Mutating a minibinder against a Mycobacteriales heme-binding protein

The target is a heme-binding protein from Mycobacteriales.

Target sequence: MASQRTVLTLDDAEAVIAAARAKAAEISVPMALVVVDHAGQQIASQRMDDSPLMGLSMAGGKAYTAVGMGQPTSMWEEAGSANASFAGSITSVPGFTPFGGGVPLHIDGVLVGALGVSGGSTEQDVTVADAGATALGR

Starting binder sequence: MSFKELIDELVKELEERAKNTSSENAAYFLAMAIMLLRNLKQNPDGIEFVEKFYEEIKDAFSKKHSSEEFKEAVRAADEAFDKLLASQ

Backbone model:
Amino acid sequence: MASQRTVLTLDDAEAVIAAARAKAAEISVPMALVVVDHAGQQIASQRMDDSPLMGLSMAGGKAYTAVGMGQPTSMWEEAGSANASFAGSITSVPGFTPFGGGVPLHIDGVLVGALGVSGGSTEQDVTVADAGATALGR
Amino acid sequence: MSFKELIDELVKELEERAKNTSSENAAYFLAMAIMLLRNLKQNPDGIEFVEKFYEEIKDAFSKKHSSEEFKEAVRAADEAFDKLLASQ
């Protein structure tokens, strides 16, 4: 066997996006969806019809932030509301997108990438992102 | 010492500093550095990406904060990342 490294494949990314898109359809909220690898590089994206104009940019930023920090982007909403100086600092980081809808993706405990979604309220984006993350089944 | 064990030591060191600083912004900055170090335990192949992200976070915070407590936090986090990079 060649050197073994757990990676997020295109097929994995498509499964994640399909699960997220199915949830978005279920709740009738059109989304932009982006999956990035462990180094923040995009693997796949989809834009549902009628998704908001800035959706792919926002979804991309959420995925980037989630894989970079290793945490869901929803965690930053509470911290930012509690401290305005902190909020001002983190929003100045290039590409840092501190809004819910970005989730890290793991396979067997390895951080392999992230999913970002944007198109609804924060709660709707989080719901759709969480549904997408379950596609890896781990 | 393994890579993961080195990270555990560096996290412990930064956690102690975060507990002991009187600066809320220094504590927040250290918390972000700790999260990045923990990310590397789960994503060791991503060290170049995470180091770039650390530098962007450091730059953004340093433009808004200049207290001695904050500068001490930056020096401690810089030292931690320097040790990790040197171990590679």
């Amino acid at each position: 066997m060649a050197s073994q490294r757990t990676v997020l494949t295109l097929d994995d990314a498509e499964a994640v996006i399909a699960a997220a898109r199915a949830k978005a359809a279920e709740i009738s909220v059109p989304m932009a969806l982006v999956v990035v690898d462990h180094a923040g590089q995009q693997i796949a994206s989809q834009r549902m019809d009628d998704s908001p104009l800035m959706g792919l940019s926002m979804a991309g930023g959420k995925a980037y932030t989630a894989v970079g920090m290793g945490q869901p982007t929803s965690m930053w909403e509470e911290a930012g509301s509690a401290n305005a100086s902190f909020a001002g600092s983190i929003t100045s980081v290039p590409g840092f997108t501190p809004f819910g809808g970005g989730v890290p993706l793991h396979i067997d405990g390895v951080l392999v990438g992230a999913l970002g979604v944007s198109g609804g309220s924060t709660e709707q984006d989080v719901t759709v992102a969480d549904a997408g993350a379950t596609a890896l089944g781990r | 010492m393994s890579f993961k064990e080195l990270i555990d030591e560096l996290v412990k060191e930064l956690e102690e500093r975060a507990k002991n600083t009187s600066s809320e912004n220094a504590a927040y900055f250290l918390a972000m550095a700790i999260m990045l170090l923990r990310n590397l335990k789960q994503n060791p192949d991503g060290i170049e990406f995470v180091e770039k992200f650390y530098e962007e976070i450091k730059d953004a915070f340093s433009k808004k904060h200049s207290s001695e407590e904050f500068k001490e936090a930056v020096r401690a986090a810089d030292e931690a990342f320097d040790k990790l990079l040197a171990s590679q």

All structures and outcomes described here are computed predictions, and none has been checked by experiment.

Design 1. How does the starting binder respond to F49W, in its third helix?

Result: The mutation is strongly disfavored by the calculation. F49 rests against target A39, G40, Y64, V67 and G68, whereas the tryptophan variant cannot be placed reliably on the target. A surface so rich in glycine and alanine may leave a larger ring too close to the backbone. The starting binder remains the running best.

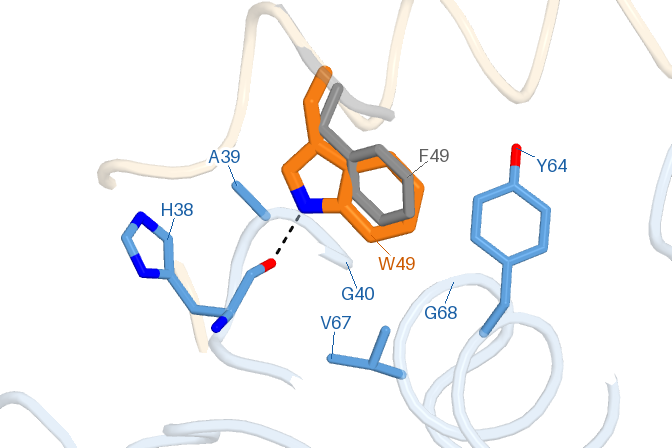
Binder F49W, with the old side chain in gray, the new one in orange, and target residues including A39, Y64 and V67 in blue. Each close-up shows one of several predicted models, with close polar atoms joined by dashes; a bond that most other predictions lack is treated as absent in the text.

Design 2. What comes of pairing E56D in helix 3 with L85V in helix 4?

Result: The calculation favors the pair, which becomes the running best. E56 only grazes target Y64, V93 and P94, while the shorter aspartate keeps the charge and settles against P94. Binder position 85 has no lasting target contact before or after. The new packing may help, but neither mutation can be credited alone.

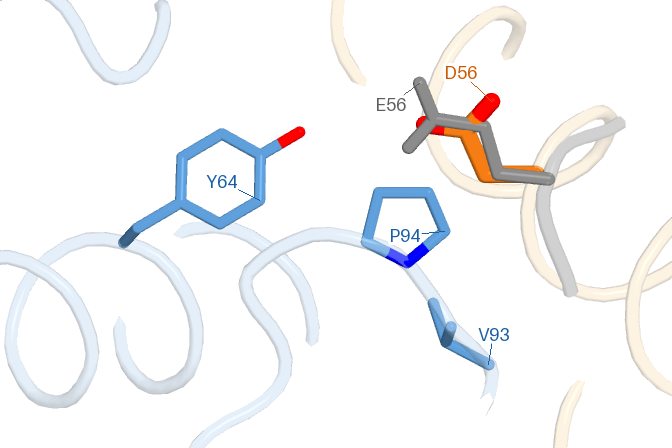
Binder E56D beside target Y64, V93 and P94.

Design 3. What does F49W do on this new background?

Result: It is again strongly disfavored and is discarded. W49 touches target A39, Y64, V67 and G68 but not G40. Nearby, binder Q42 loses its hydrogen bonds to target H106 and L111, and binder N43 loses its bond to the backbone of target H38. The bulky indole appears to dislodge the neighboring polar contacts.

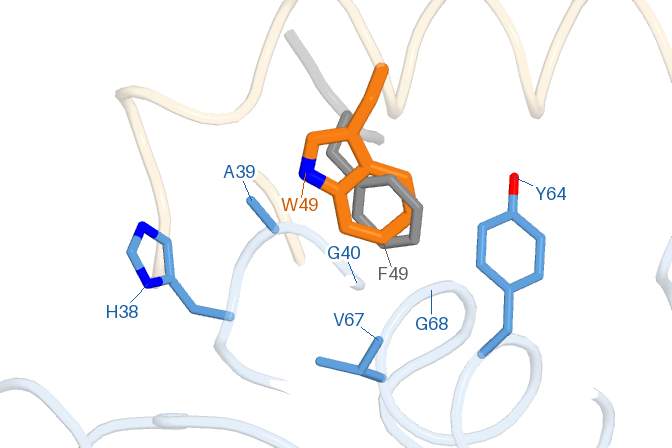
Binder F49W with target H38, A39, G40, Y64, V67 and G68.

Design 4. How does H65Y, in the loop after helix 3, compare?

Result: The calculation has no real preference, so H65 stays. Histidine hydrogen-bonds to target S89. Tyrosine keeps that partner and also bonds to target S85, including its backbone. Extra hydrogen bonds need not improve a design, perhaps because they replace bonds to water.

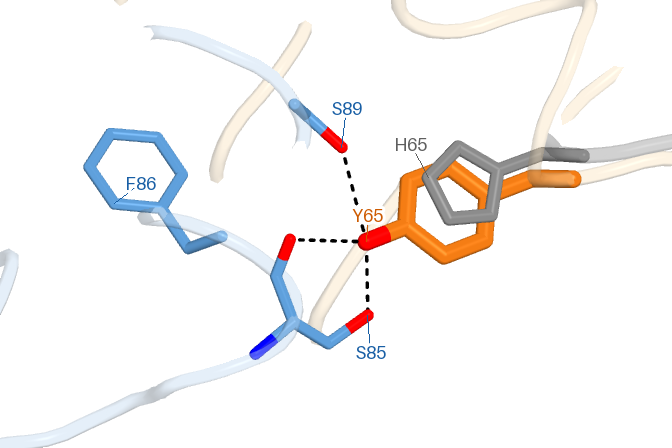
Binder H65Y near target S85, F86 and S89.

Design 5. What is the effect of F49L in helix 3?

Result: Leucine is favored by the calculation and joins the running best. It retains the contacts with target A39, Y64, V67 and G68, giving up only G40. Taken with the tryptophan results, this suggests that a compact hydrophobic side chain fits the patch more comfortably than a large ring.

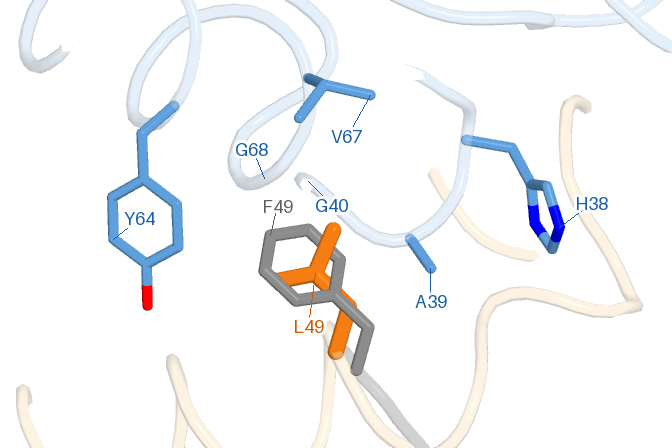
Binder F49L against target A39, G40, Y64, V67 and G68.

Design 6. What happens with D45E, in the loop between helices 2 and 3?

Result: This mutation is disfavored, and the running best keeps D45. Aspartate lies against target R5 and forms a salt bridge with it. Glutamate, one methylene longer, still touches R5 but makes no bridge. Conserving a charge does not ensure its pairing, though the lost bridge may not be what causes the setback.

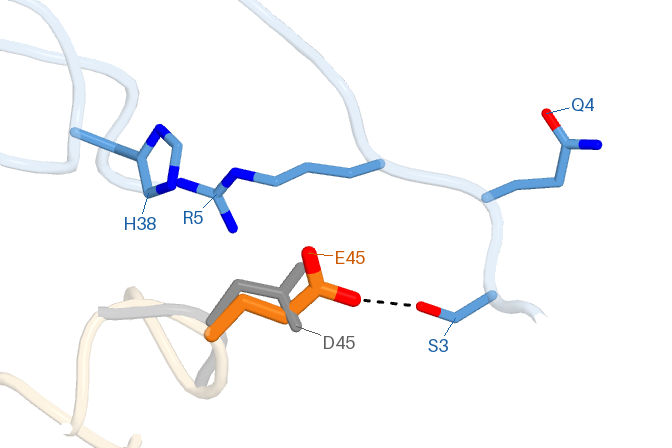
Binder D45E with target S3, Q4, R5 and H38.

Design 7. How does N39Q in helix 2 fare?

Result: The calculation disfavors it, so N39 is retained. Asparagine hydrogen-bonds to the backbone of target V67 and G68 and touches M69. Glutamine gains contact with target G70 and L111 but drops the G68 bond, while binder L49 parts from target Y64. The shorter amide seems better spaced to engage both backbone groups.

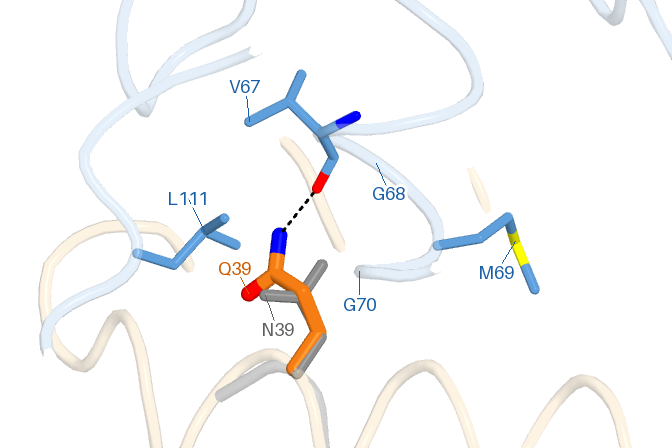
Binder N39Q alongside target V67, G68, M69, G70 and L111.

Design 8. What follows from N43D, in the loop after helix 2?

Result: It is disfavored and left behind. Aspartate still contacts target H38 and L111, hydrogen-bonds to H38 and adds a salt bridge to R5. Binder Q42 also gains contacts with target G70 and L111. Missing is the bond from N43 to the H38 backbone. Asparagine can donate a hydrogen bond where charged aspartate cannot, which may outweigh the gains.

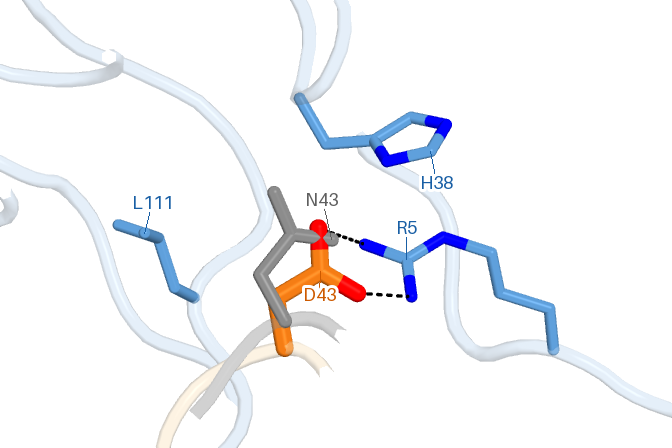
Binder N43D among target R5, H38 and L111.

Design 9. How does the loop mutation D45A affect the binder?

Result: The outcome is essentially unchanged, and D45 stays. Alanine gives up the salt bridge to target R5 and merely brushes H38, while binder M32 loses touch with target I90. The bridge thus looks dispensable. Its loss alone cannot explain D45E, where the longer acidic side chain may carry a cost of its own.

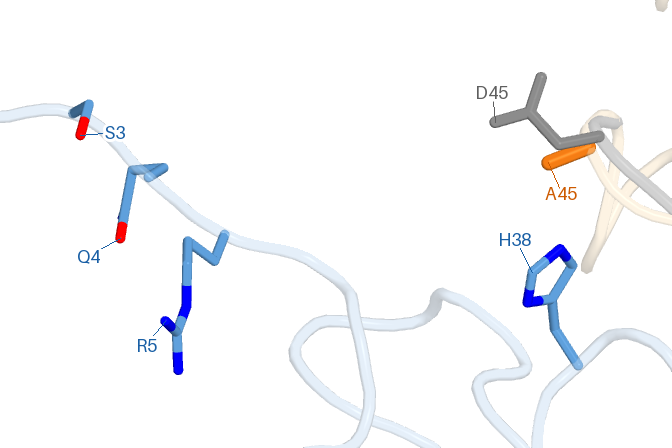
Binder D45A with target S3, Q4, R5 and H38.

Design 10. What does K64T do at the end of helix 3?

Result: It is neither favored nor disfavored, and the running best holds. Lysine lies along target G88 and S89, whereas threonine hydrogen-bonds to S89. Elsewhere, binder N25 loses its bond to target S85, so the gains and losses may cancel.

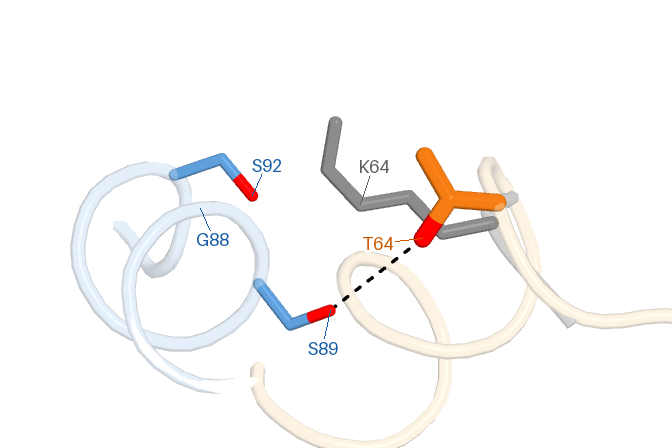
Binder K64T near target G88, S89 and S92.

Design 11. Where does M35I in helix 2 leave the binder?

Result: The variant is disfavored by the calculation, and M35 remains. Methionine spans target M69, M75 and W76, but the shorter, branched isoleucine misses M75. Binder N39 gains contact with target G70, and binder I57 with target M69. The reduced reach may matter on this background, though that is a tentative reading.

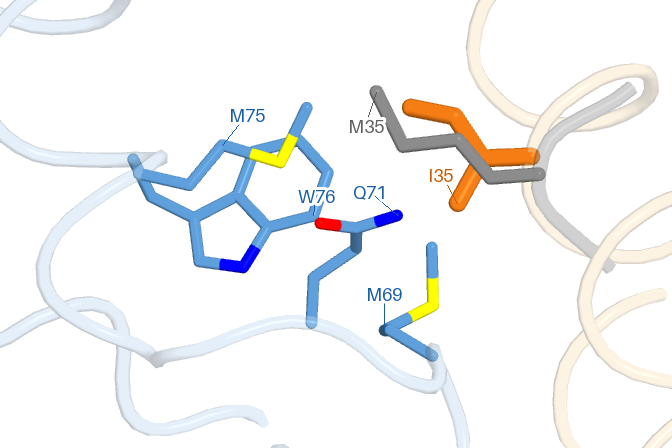
Binder M35I facing target M69, Q71, M75 and W76.

Design 12. How do D56N and F61T, both in helix 3, perform together?

Result: The calculation strongly disfavors the pair, and neither is kept. N56 touches target P94 just as aspartate does. F61 covers target F86, S89 and I90, while threonine reaches only F86. Binder F29 picks up target F86, but binder E24, N25 and M32 lose their respective links to target N83, S85 and M69. Removing the aromatic ring is the likelier cause, although it is not tested alone.

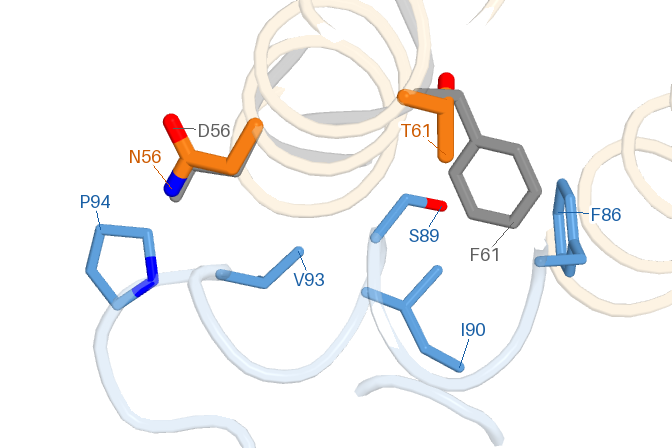
Binder F61T and D56N with target F86, S89, I90, V93 and P94.

Design 13. What about L49I combined with F53L in helix 3?

Result: The combination comes out about level with the running best and is not adopted. I49 loses target V67. L53 holds target Y64, G68 and M69 but lets go of T65 and F96. Binder Q42 gains a bond to the backbone of target G70 and packing against L111, which may offset the reduced coverage.

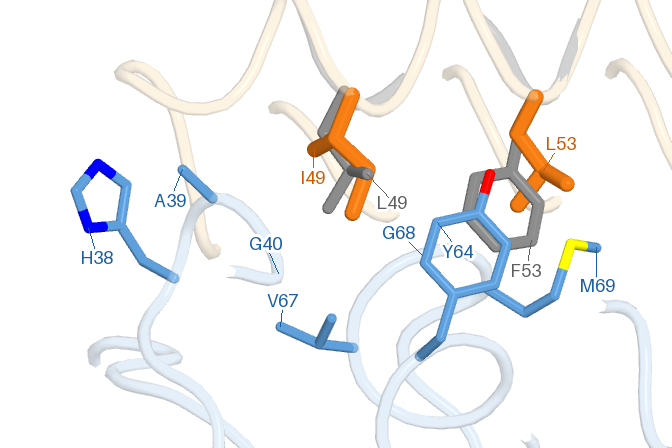
Binder L49I and F53L against target A39, Y64, V67, G68 and M69.

Design 14. What happens when M35I in helix 2 accompanies K64R in helix 3?

Result: The calculation is indifferent, leaving the running best in place. I35 again misses target M75, and arginine contacts target G88 and S89 as lysine does. Binder I57 gains target M69, while binder M32 loses target I90. These contacts do not explain why the pair fares better than M35I alone.

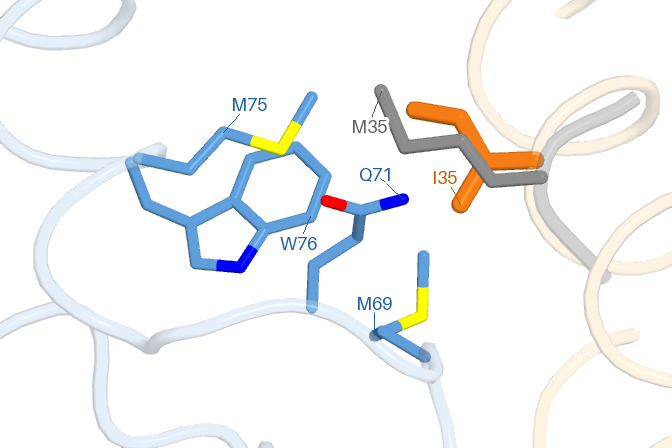
Binder M35I with target M69, Q71, M75 and W76.

Design 15. How does the binder take G46Q, in the loop before helix 3?

Result: Glutamine is strongly disfavored, so G46 stays. Glycine makes only glancing contact with target H38, and the variant yields no trustworthy bound arrangement. There may be no room for a side chain, or the loop may need backbone angles that glycine adopts most easily.

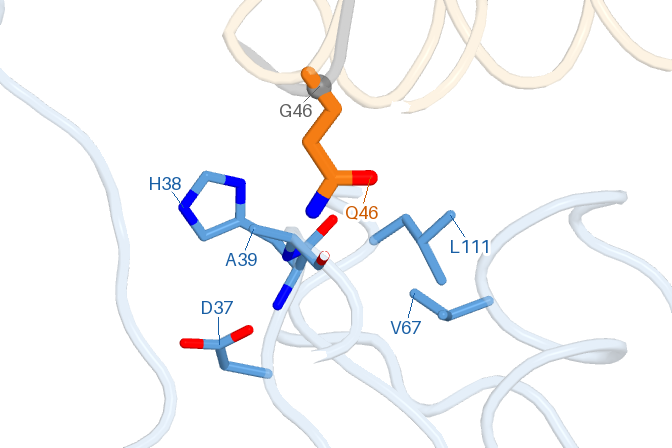
Binder G46Q, overlaid on the earlier design's pose, near target D37, H38, A39, V67 and L111.

Design 16. What is the effect of Y28D in helix 2?

Result: Favored by the calculation, this variant becomes the running best. Tyrosine leans on target N83 and F86. Aspartate keeps the F86 contact and hydrogen-bonds to N83, while binder M35 gains contact with target Q71. A short acceptor plausibly suits the N83 amide better than a bulky ring does.

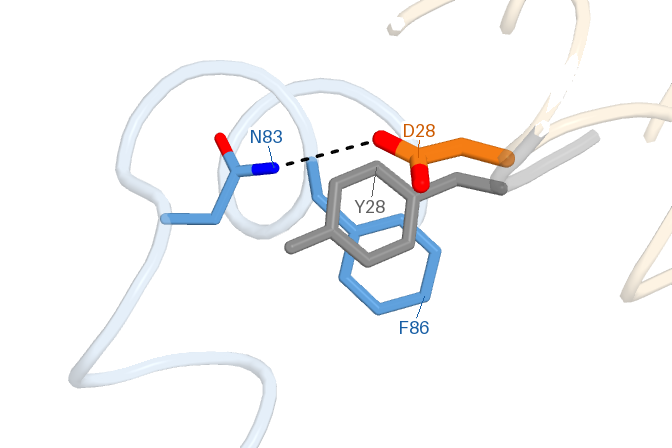
Binder Y28D beside target N83 and F86.

Design 17. With D28 in place, how does M35I compare?

Result: It makes little difference, and M35 is kept. Isoleucine holds target M69 and W76 while losing Q71 and M75. Since the same mutation is disfavored in design 11, the value of methionine's reach appears to depend on the rest of the binder.

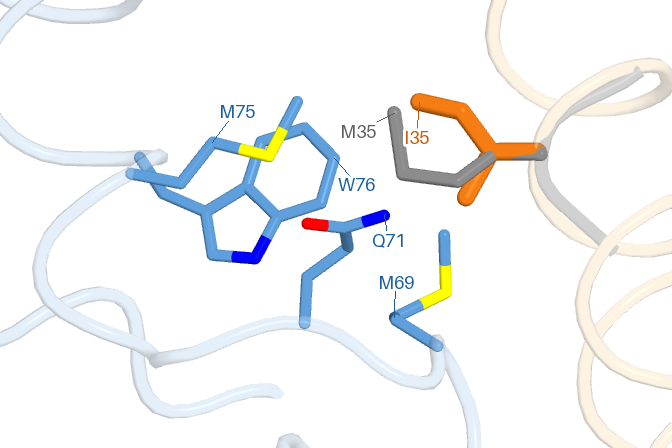
Binder M35I next to target M69, Q71, M75 and W76.

Design 18. What comes of the loop mutation D45E together with Y54Q in helix 3?

Result: The pair is strongly disfavored by the calculation and is dropped. E45 loses both the packing and the salt bridge with target R5. Binder position 54 has no persistent target contact as either residue. The setback exceeds that of D45E alone on an earlier background, so Y54 may support the binder's own fold, but its role is not isolated.

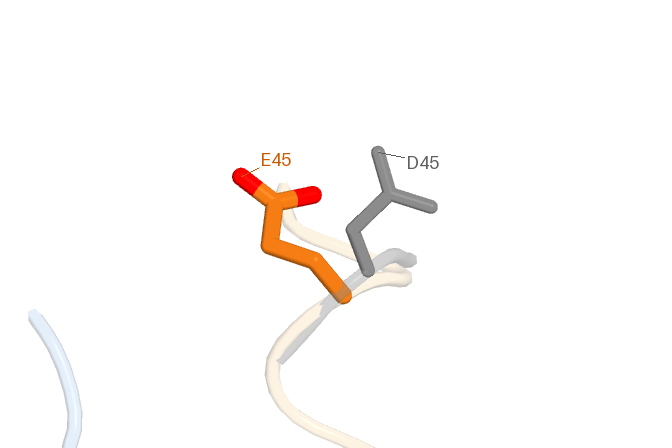
Binder D45E, with the old binder overlaid on the new pose and no target residue near enough to draw.

Design 19. How does A27K in helix 2 fare?

Result: The calculation treats it as roughly neutral, and A27 stays. Neither alanine nor lysine engages the target consistently, which fits a position that tolerates added length and charge without benefiting from them.

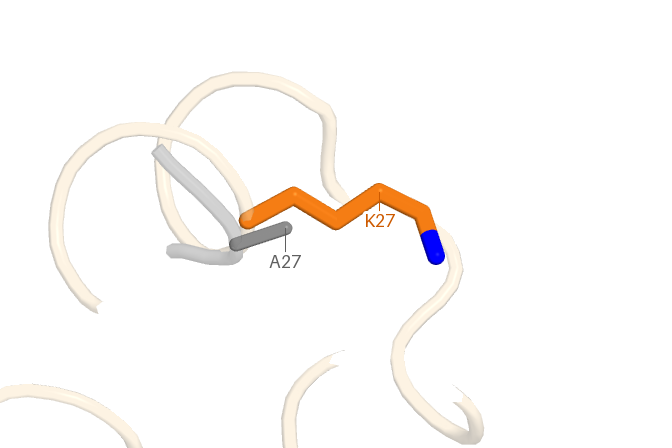
Binder A27K, with no target residue close enough to show.

The best design overall is design 16, which carries Y28D, F49L, E56D and L85V. It is strongly favored over the starting binder, and its interface is predicted with confidence.

Final binder sequence: MSFKELIDELVKELEERAKNTSSENAADFLAMAIMLLRNLKQNPDGIELVEKFYEDIKDAFSKKHSSEEFKEAVRAADEAFDKLVASQ

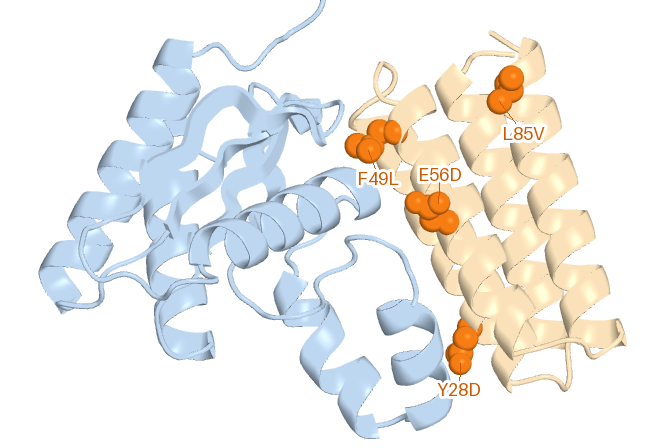
The final complex, with the target in pale blue, the binder in pale orange, and side chains that differ from the start as orange spheres.

Against this target, the predictions favor a hydrophobic face built from binder helices 2 and 3. Binder M32, M35, L36, F53 and I57 gather around target M69 and extend to Y64, W76, V93 and F96. A large hydrophobic residue appears useful at binder position 61, over target F86 and I90, while position 49 does best with a compact one such as leucine.

Around that face, the predictions favor short polar side chains on the binder: asparagine at 39 and 43 to bond with the target backbone, aspartate at 28 for target N83, and possibly aspartate at 56 beside target P94. Binder E24, N25, Q42 and H65 supply further modelled hydrogen bonds, and positions 27, 64 and 65 tolerate the alternatives tried.

The calculations argue against tryptophan at binder position 49, glutamine in place of N39 or G46, aspartate at 43 and glutamate at 45. They also suggest caution in replacing F61 or Y54 with polar residues, although each was changed only as part of a pair.